Researcher: One arginine on a target helix stands out, because so much of the nanobody's third loop gathers around it. The target is ribosomal RNA large subunit methyltransferase H from a Peptoniphilaceae bacterium, an enzyme that methylates ribosomal RNA.
Target sequence (possibly one domain of the protein): MLKIRVIALGKLKSRELTALSDEYVKRIRPYIPIEIVELKDERAPESLSEKEKEQVLEKEADRILENIQPGDLCIPLVIEGKTMDSVRFSETLYDMMERAQGKVVFVIGSSMGMSERVKARGDMRLSFSPMTMPHTLMRPVLLEQIYRASRIHSGHTYHK
Starting nanobody, the first current lead: QVQLQESGGGLVQPGGSLRLSCAASGLTGSIKYMGWFRQAPGKEREFVAMIYWSSGSTDYADSVKGRFTISRDNGKNTVYLQMDSLKPEDTAVYYCAATVRVPEGPDRSYTEFSWGQGTQVTVSS

The predicted pose of the binder on its target:
């Protein structure tokens, strides 16, 4: 039974980021059933108006929300979200996986950000840092933290 | 969807060799990588070896480096694990694992992760 879905906009274009993401999925899969869903991002020229940017975000939101069921618990990754240490994240993630009727769904936005509709669907908003990071770097970072959470939960010395 | 069938397990004496095979069927997409994990009694399932399908690049757990060799036959969607210089601590159920990228229309893809049923390897005098 699937427990975690990671929704990511766009493909990883770097061989290194792809390899890193694959590495952490490899480490997660003995402990947590996980799926990565890549959605096509909308092309966004540098010169978009604020109105055009909002239209792109709304198209992306439609695609994202189609992949989240009513019984899922949704966690958008946003800078204004909650921060927490790895122990708290492990406790929170495992509590959410147990409470969810469906699965826990993480959402990584595009280079344009994330629409307010997606953020509003969130059951908890998560932030890794107030610093801005590329969305393609967020994927392997999220996967590493999910793996770390599984090791903390099982009492493994990976996390110190 | 993807079905993984292991074979080649058995009983062998220390220092012996075995070759495991795992054939993938029911593919809905393209294999990204296949490999092997193992689980000894009372222990967690652990990584053994993996091969990336397109490049042929390999990765091994430290405990098996130099003794085990992973290979693949792209045409048969089959991965092999040659296990040499077997030790009693290699005793475990060996599970085949596959990661398949599945496109769903022009706008979506997902990864599919599959396990085989496992094959027992016992290294005992």
């Amino acid at each position: 039974m699937l427990k975690i879905r990671v929704i990511a906009l766009g493909k990883l274009k770097s061989r290194e980021l792809t390899a890193l993401s694959d590495e952490y999925v490899k480490r997660i899969r003995p402990y947590i059933p996980i799926e990565i869903v890549e959605l096509k991002d909308e092309r966004a020229p540098e010169s978009l108006s604020e109105k055009e940017k909002e239209q792109v975000l709304e198209k992306e939101a439609d695609r994202i929300l189609e992949n989240i069921q009513p019984g899922d618990l949704c966690i958008p990754l946003v800078i204004e979200g909650k921060t927490m240490d790895s122990v708290r994240f492990s406790e929170t993630l495992y509590d959410m996986m147990e409470r969810a009727q469906g699965k826990v769904v993480f959402v990584i936005g595009s280079s344009m950000g994330m629409s307010e509709r997606v953020k509003a669907r969130g059951d908890m908003r998560l932030s890794f840092s107030p610093m801005t990071m590329p969305h393609t770097l967020m994927r392997p970072v999220l996967l590493e933290q999910i793996y770390r959470a599984s090791r903390i939960h099982s009492g493994h010395t990976y996390h110190k | 969807q993807v079905q993984l069938q292991e074979s080649g397990g058995g009983l062998v004496q220390p220092g012996g060799s075995l070759r495991l095979s795992c054939a993938a069927s029911g593919l809905t997409g393209s294999i990204k990588y296949m490999g092997w994990f193992r689980q000894a009694p009372g222990k967690e399932r652990e990584f053994v070896a993996m091969i990336y399908w397109s490049s042929g690049s390999t990765d091994y757990a430290d405990s098996v480096k130099g003794r085990f060799t992973i290979s693949r036959d792209n045409g048969k969607n089959t991965v092999y694990l040659q296990m040499d210089s077997l030790k009693p601590e290699d005793t475990a159920v060996y599970y085949c694992a596959a990661t398949v990228r599945v496109p769903e229309g022009p706008d979506r893809s997902y990864t599919e992760f599959s396990w085989g049923q496992g094959t027992q390897v016992t290294v005992s005098s």
What surrounds that arginine?

Modeller: It is the target's Arg29, counting straight along each chain rather than by an antibody scheme. In CDR3, the binder's third loop, Thr99 hydrogen-bonds to it, the backbones of Ala98 and Ser114 do too, and Phe113 packs against it. Further along, binder residues 107 to 111 run beside the target strand from Ile34 to Leu39. On the helix, binder Lys32 pairs with target Asp22, and binder Asp59 with target Lys26. All of this is computed: the structures come from a prediction model, and each better-or-worse call rests on how that model scored the interface, not on a measurement.

Researcher: Start where CDR3 meets the strand. Would Arg108 to Lys hurt how this binder sticks to the target?

Modeller: No, it is predicted to help, so Lys108 joins the current lead. Arg108 packs on the target's Val37 and Leu39 and hydrogen-bonds to Asn67, but its positive charge lies close to target Arg5. Lys108 keeps the packing and the hydrogen bond, while the clash of like charges is gone. That relief probably explains the gain.

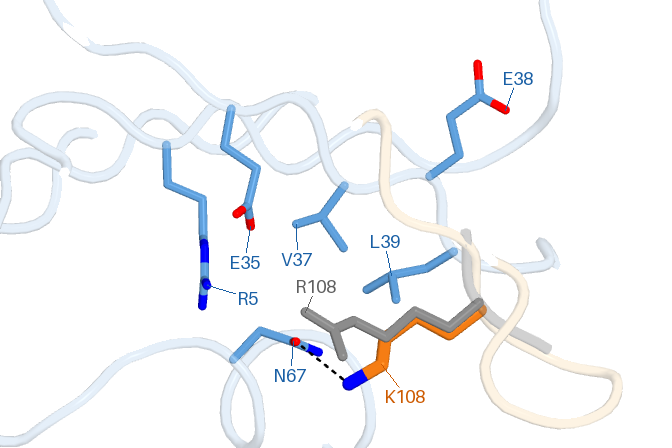
Arg108 to Lys, with the old side chain in gray, the new one in orange and target residues including Val37, Leu39 and Asn67 in blue. The close-ups each come from a single predicted structure, whose polar contacts are dashed; only those that persist from model to model count as bonds in the text.

Researcher: Next, a triple candidate: Tyr52 to Phe, Thr111 to Gln and Glu112 to Tyr. Is it correct to say it outperforms the current lead in binding the target?

Modeller: Incorrect; it is predicted to do far worse, and the lead stays. Tyr52, in CDR2, packs on target Asp22 and hydrogen-bonds to it. Thr111 pairs backbone to backbone with target Ile36, and Glu112 has no steady contact. With all three changed, the model can't place the nanobody with confidence. Phe52 lacks the hydroxyl for Asp22, which may contribute, but the three effects can't be separated here.

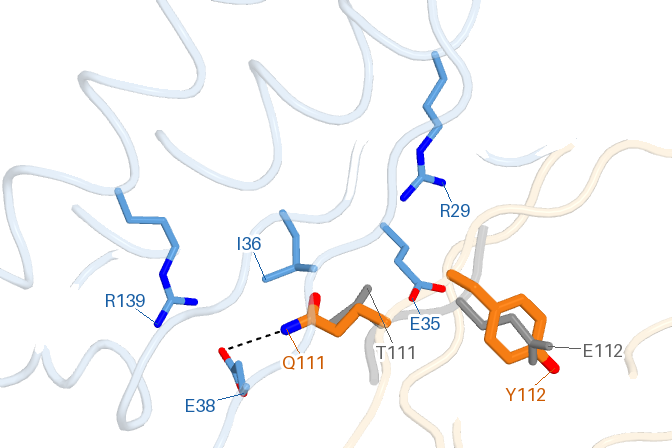
Thr111 to Gln and Glu112 to Tyr, shown near target residues Arg29, Ile36 and Glu38.

Researcher: Is predicted binding worse or better with Tyr52 to Val, Ala98 to Tyr and Arg101 to Lys together?

Modeller: Worse, by a wide margin, so the lead is unchanged. Tyr52 loses its place on target Asp22, Ala98 had a backbone hydrogen bond to Arg29, and Arg101 a salt bridge with target Glu38. None of these survives in a reliable pose. Lys101 keeps the positive charge, so the likelier trouble is Val52, which can't hydrogen-bond to Asp22, or the bulk of Tyr98. The candidate doesn't say which.

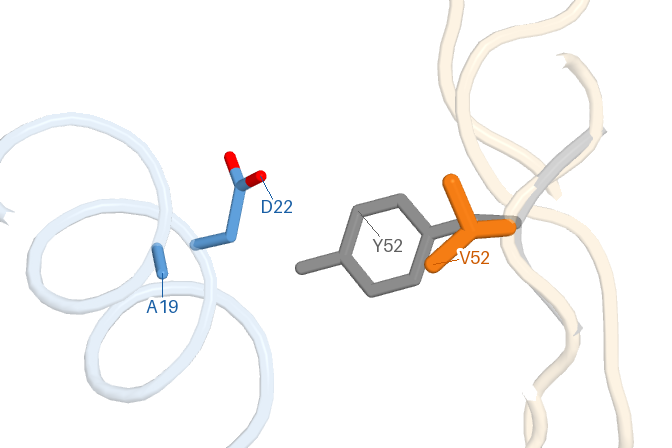
Tyr52 to Val, laid onto the earlier design's pose, beside target residues Ala19 and Asp22.

Researcher: Rate Asp107 to Tyr, on its own, as a modification to the binder's binding.

Modeller: Harmful, most likely, and severely so; Asp107 stays. It pairs with the backbone of target Lys40, packs on Lys40 and Arg63, and forms a salt bridge with Arg63. With Tyr107 the predicted pose falls apart. Tyr brings no negative charge for Arg63 and is much bulkier, so either change could be to blame.

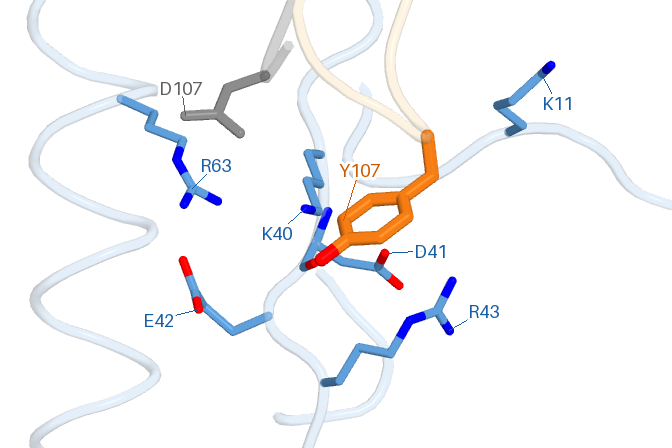
Asp107 to Tyr, laid onto the earlier design's pose, near target residues Lys40 and Arg63.

Researcher: Does the combination of Tyr110 to Arg, Thr111 to Gln and Phe113 to Gln leave binding unchanged?

Modeller: No, predicted binding goes up, and by a lot. All three mutations enter the current lead. Arg110 still packs on target Glu35 and Val37, as Tyr110 did, and adds a salt bridge with Glu35. Gln111 keeps the backbone pairing with Ile36 and adds a hydrogen bond to Glu38. Gln113 gives up packing on Arg29 and Ile34, keeps Val25, and hydrogen-bonds to Arg29. New polar partners for charged target residues are a reasonable explanation, though the gain belongs to the trio.

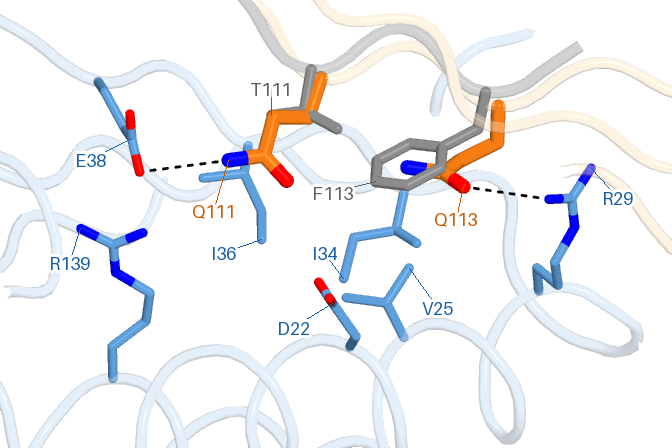
Phe113 to Gln and Thr111 to Gln, with target residues Val25, Arg29, Ile36 and Glu38.

Researcher: Would Tyr52 to Arg, Asp59 to Ser and Ser109 to Tyr hurt how this new lead sticks to the target?

Modeller: Yes, it's predicted to hurt badly, and none is kept. Asp59 in CDR2 has a salt bridge with target Lys26, despite sitting close to the like-charged Glu23. Ser109 pairs backbone to backbone with target Glu38, and Tyr52 holds Asp22. The confident pose disappears. Ser59 can't replace the charge facing Lys26, which is one plausible cause among three mutations.

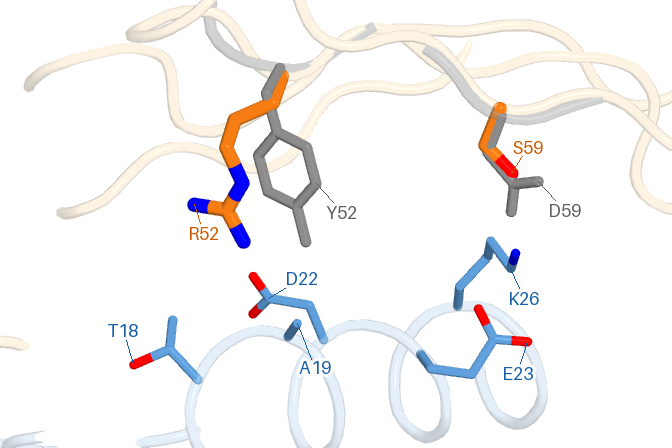
Asp59 to Ser and Tyr52 to Arg, laid onto the earlier design's pose, near target residues Asp22, Glu23 and Lys26.

Researcher: Glu112 to Tyr was part of an earlier triple. Is it correct to say that, alone, it outperforms the current lead?

Modeller: Incorrect; it is predicted to underperform heavily, and Glu112 remains. This one is puzzling, because Glu112 makes no steady contact with the target, yet Tyr112 costs the model its confident pose. The contacts don't explain it; a large aromatic may simply not fit there. The result also makes this mutation a suspect in that earlier triple, although the surrounding loop has changed since.

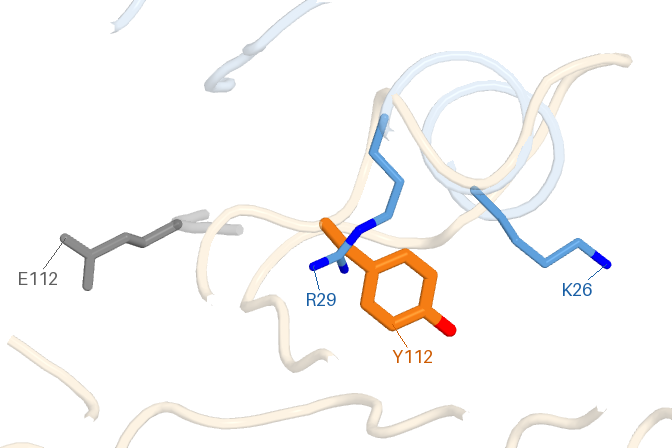
Glu112 to Tyr, laid onto the earlier design's pose, near target residues Lys26 and Arg29.

Researcher: Is predicted binding worse or better with Tyr52 to Glu by itself?

Modeller: Worse, and by a large amount; Tyr52 stays. Tyr52 packs on target Asp22 and hydrogen-bonds to it. Glu52 would set a second negative charge beside that aspartate, and repulsion is the likely reason the pose is lost.

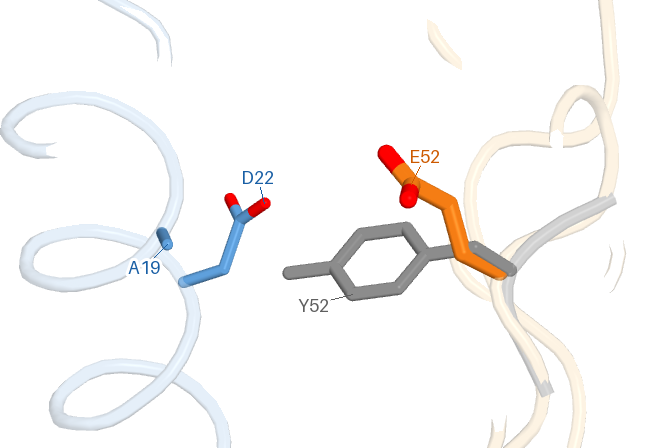
Tyr52 to Glu, laid onto the earlier design's pose, beside target residues Ala19 and Asp22.

Researcher: Rate Lys108 to Phe as a modification. The strand does offer Val37 and Leu39.

Modeller: Harmful, most likely, and strongly so; Lys108 is retained. Lys108 packs on those two target residues and on Asn67, and also hydrogen-bonds to Asn67. Phe108 is greasy enough for the valine and leucine but can't form that hydrogen bond, which may be why no dependable pose remains.

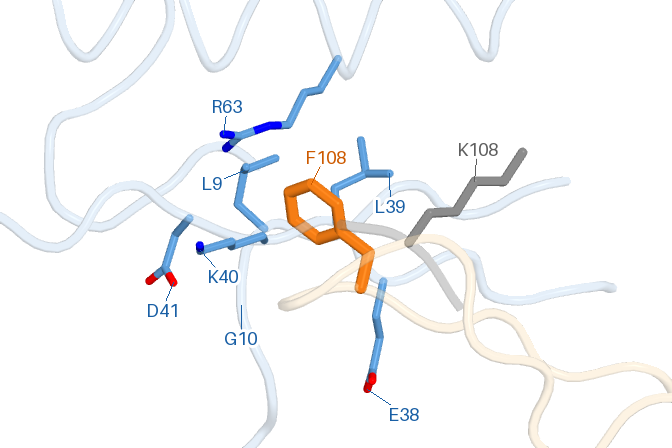
Lys108 to Phe, laid onto the earlier design's pose, near target residues Glu38, Leu39 and Lys40.

Researcher: Does a candidate with Arg101 to Glu, Asp107 to Gly and Gln111 to Phe leave binding unchanged?

Modeller: No, predicted binding goes down sharply, and the lead stands. Arg101 now lies near the like-charged Lys11 of the target, so Glu101 looks reasonable on charge alone. But Gly107 has no side chain to pair with target Arg63, and Phe111 can't hydrogen-bond to Glu38 as Gln111 does. Those losses may matter most, but with the pose gone the three can't be ranked.

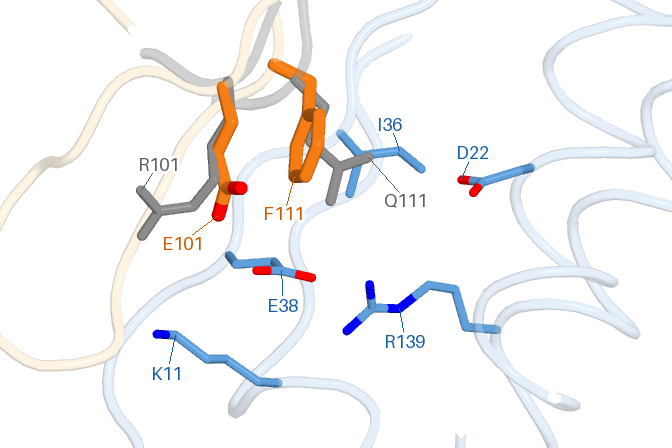
Gln111 to Phe and Arg101 to Glu, laid onto the earlier design's pose, near target residues Lys11, Ile36 and Glu38.

Researcher: Would Lys32 to Arg, Ser57 to Asn and Pro106 to Val hurt binding? They look mild.

Modeller: Yes, they're predicted to hurt a great deal, and all three are dropped. Yet Arg32 keeps the salt bridge with target Asp22, Asn57 touches the target no more than Ser57 did, and Val106 grazes Lys40 just as Pro106 does. The one recorded loss is elsewhere: Tyr52 no longer hydrogen-bonds to Asp22. That seems too little to account for so large a drop, so the cause stays open.

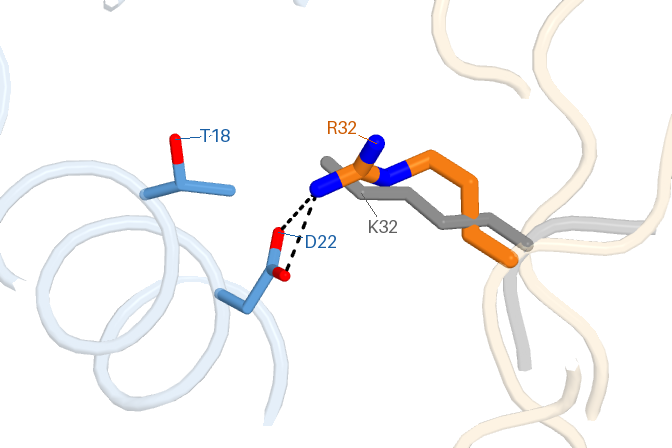
Lys32 to Arg, with target residues Thr18 and Asp22.

Researcher: Is it correct to say that Tyr33 to Ile, Asp59 to Glu and Ser109 to Asp together outperform the current lead?

Modeller: Incorrect; the candidate is predicted to be far worse, and the lead holds. Tyr33 in CDR1 only brushes target Asp22, Val25, Lys26 and Arg29. Glu59 keeps the negative charge that faces Lys26. Asp109, however, would bring a negative charge next to target Glu38, a possible reason for the lost pose, though not an isolated one.

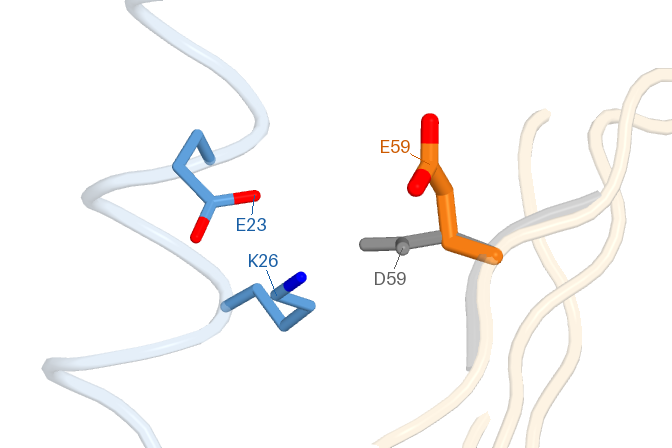
Asp59 to Glu, laid onto the earlier design's pose, with target residues Glu23 and Lys26.

Researcher: Is binding worse or better with Tyr52 to Phe, Lys108 to Arg and Ser109 to Thr?

Modeller: Worse, by prediction, but without the collapse seen in several other candidates. The lead is unchanged. Thr109 keeps the backbone pairing with target Glu38. Arg108 keeps Val37, Leu39 and the hydrogen bond to Asn67, losing only its packing on Asn67. Phe52 loses the hydrogen bond to Asp22 and now makes only light contact. The missing hydroxyl is a likely contributor, shared perhaps with Arg108.

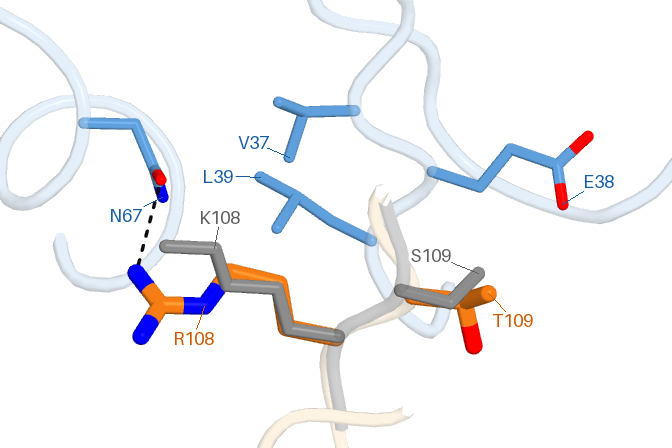
Lys108 to Arg and Ser109 to Thr, near target residues Val37, Glu38, Leu39 and Asn67.

Researcher: Rate Asp107 to Gly alone.

Modeller: Harmful, most likely, though less drastic than Tyr at this position; Asp107 stays. Gly107 keeps the backbone pairing with target Lys40 and gains a backbone hydrogen bond to Arg63, but the salt bridge and side-chain packing are gone. Nearby, Lys108 loses its packing on Asn67 and Arg110 its packing on Val37. The missing negative charge probably costs something, and Tyr's bulk would then add to the damage.

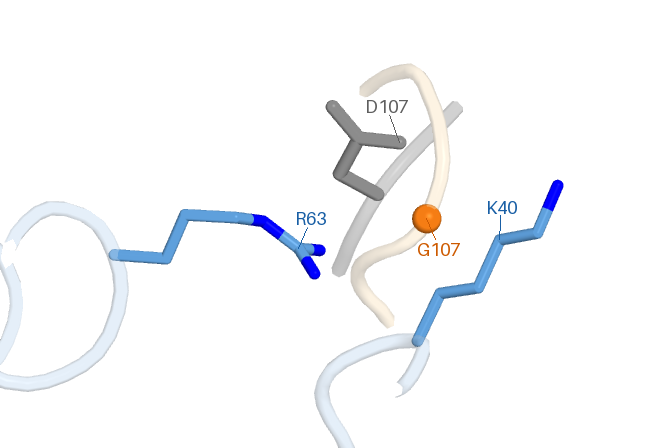
Asp107 to Gly, with target residues Lys40 and Arg63.

Researcher: Does Gln113 to Phe, which restores the original residue, leave binding unchanged?

Modeller: No, predicted binding goes down, so Gln113 is kept. Phe113 actually packs more widely, on target Val25, Arg29, Ile34, Glu35 and Ile36. What it gives up is the hydrogen bond to Arg29, and Arg110 loses its packing on Val37. Here, a polar partner for Arg29 seems worth more than extra greasy surface.

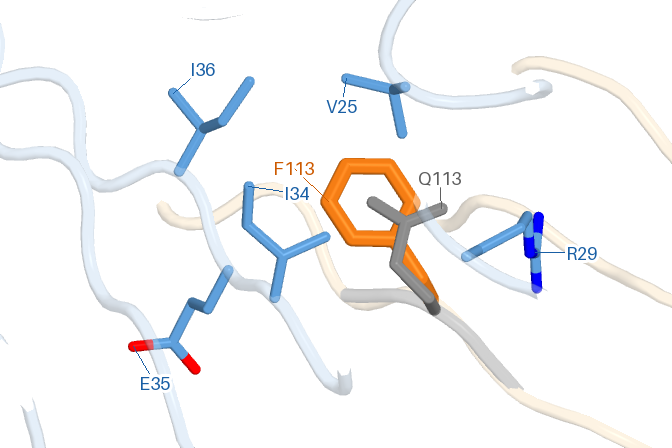
Gln113 to Phe, near target residues Val25, Arg29, Ile34, Glu35 and Ile36.

Researcher: Would Tyr33 to Leu, alone, hurt how the binder sticks?

Modeller: Yes, it's predicted to hurt badly, and Tyr33 remains. Its contacts with target Asp22, Val25, Lys26 and Arg29 are slight, so they don't account for the lost pose. Leu is neither aromatic nor polar, and one of those properties may matter here. The Ile33 triple failed too, which is consistent.

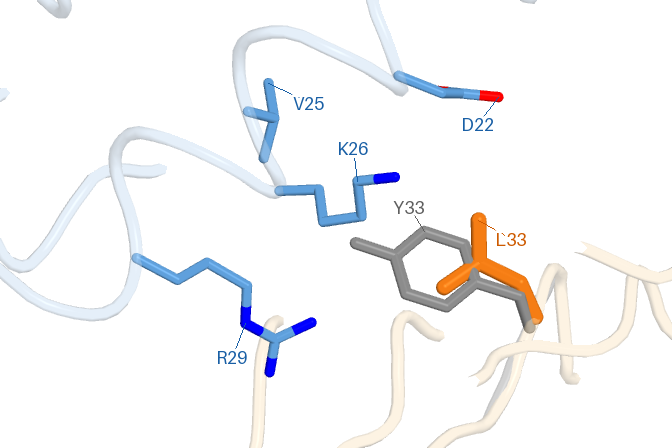
Tyr33 to Leu, near target residues Asp22, Val25, Lys26 and Arg29.

Researcher: Is it correct to say that Ala97 to Asp, Thr99 to Ser and Pro106 to Trp together outperform the lead?

Modeller: Incorrect; the prediction is worse, and the lead stays. There are real gains: Asp97 forms a salt bridge with target Arg29, Trp106 packs on Lys40, and Gln111 hydrogen-bonds to Asp22. But Ser99 loses Thr99's hydrogen bond to Arg29, Ala98 loses its backbone one, and Asp107 no longer packs on Lys40. The new contacts seem to displace good ones rather than add to them.

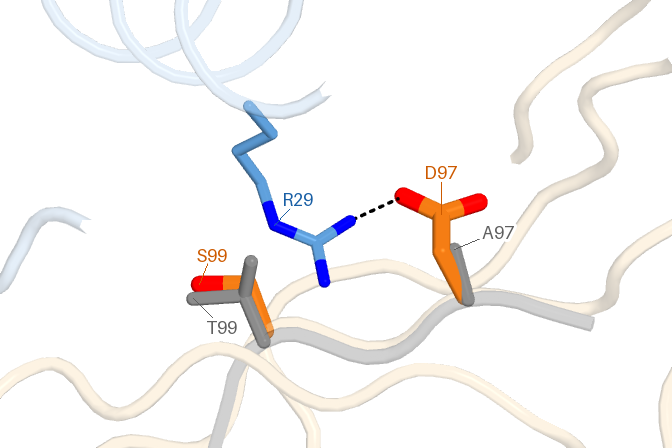
Ala97 to Asp and Thr99 to Ser, around target residue Arg29.

Researcher: Is binding worse or better with Pro106 to Arg, Lys108 to Ser and Ser109 to Thr?

Modeller: Worse, by a large predicted margin, and nothing carries over. Thr109 again keeps its backbone pairing with target Glu38, and Gln113 gains packing on Arg29. Arg106 finds no steady contact. Ser108 loses the hydrogen bond to Asn67 and only skims Val37, Glu38 and Leu39. It is probably too short to do the work of Lys108, though Arg106 may share the blame.

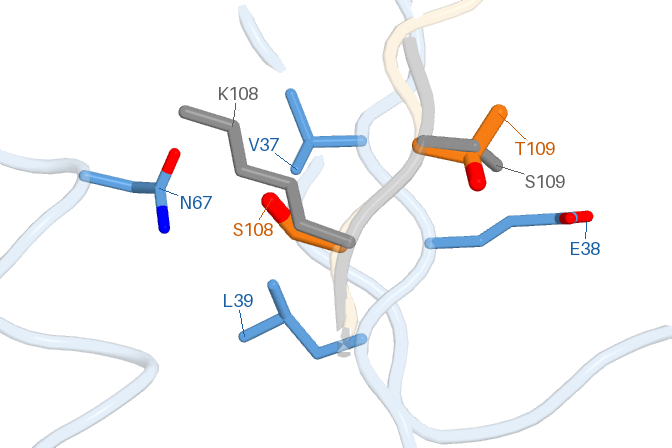
Lys108 to Ser and Ser109 to Thr, near target residues Val37, Glu38, Leu39 and Asn67.

Researcher: So which design is the overall best?

Modeller: The one carrying Arg108 to Lys, Tyr110 to Arg, Thr111 to Gln and Phe113 to Gln. It is predicted to bind far better than the start, with a confident modelled interface.
Final sequence: QVQLQESGGGLVQPGGSLRLSCAASGLTGSIKYMGWFRQAPGKEREFVAMIYWSSGSTDYADSVKGRFTISRDNGKNTVYLQMDSLKPEDTAVYYCAATVRVPEGPDKSRQEQSWGQGTQVTVSS

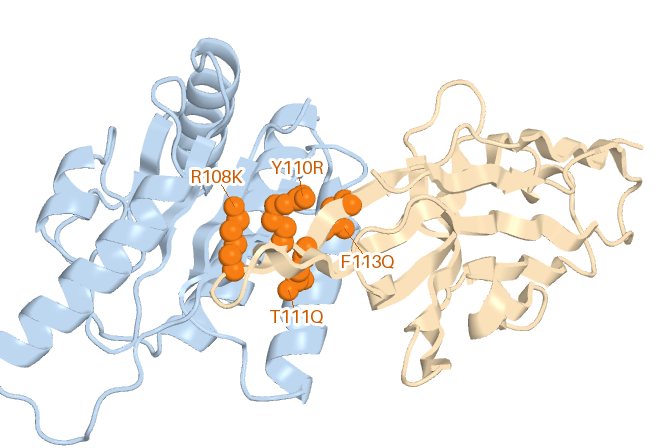
The whole final complex, target in pale blue and binder in pale orange, with the side chains that differ from the start as orange spheres.

Researcher: What does this target want from a binder?

Modeller: The predictions favor a CDR3 that lies along the strand and offers polar or charged side chains. Position 108 wants a long side chain that can pack on Val37 and Leu39 and still reach Asn67: Lys does this best, Phe fails alone, and Ser fails in company. Arg110, Gln111 and Gln113 suit Glu35, Glu38 and Arg29, but they arrived together, and only Gln113 has support from a single reversal. Position 107 wants a compact negative residue for Arg63; Gly costs something, Tyr far more. At 109, backbone pairing is what counts, and Thr preserves it.

On the helix side, the predictions favor Tyr52 against Asp22, with an added negative charge there to be avoided. Keep Tyr33 and Glu112 as well, since single replacements at either were very costly for reasons the contacts don't show. Lys32 facing Asp22 and Asp59 facing Lys26 make sense by charge, but they were changed only in groups, so their separate worth is unproven. Around Arg29, protect the existing hydrogen bonds before adding new contacts. Whether any of these designs truly binds remains unknown.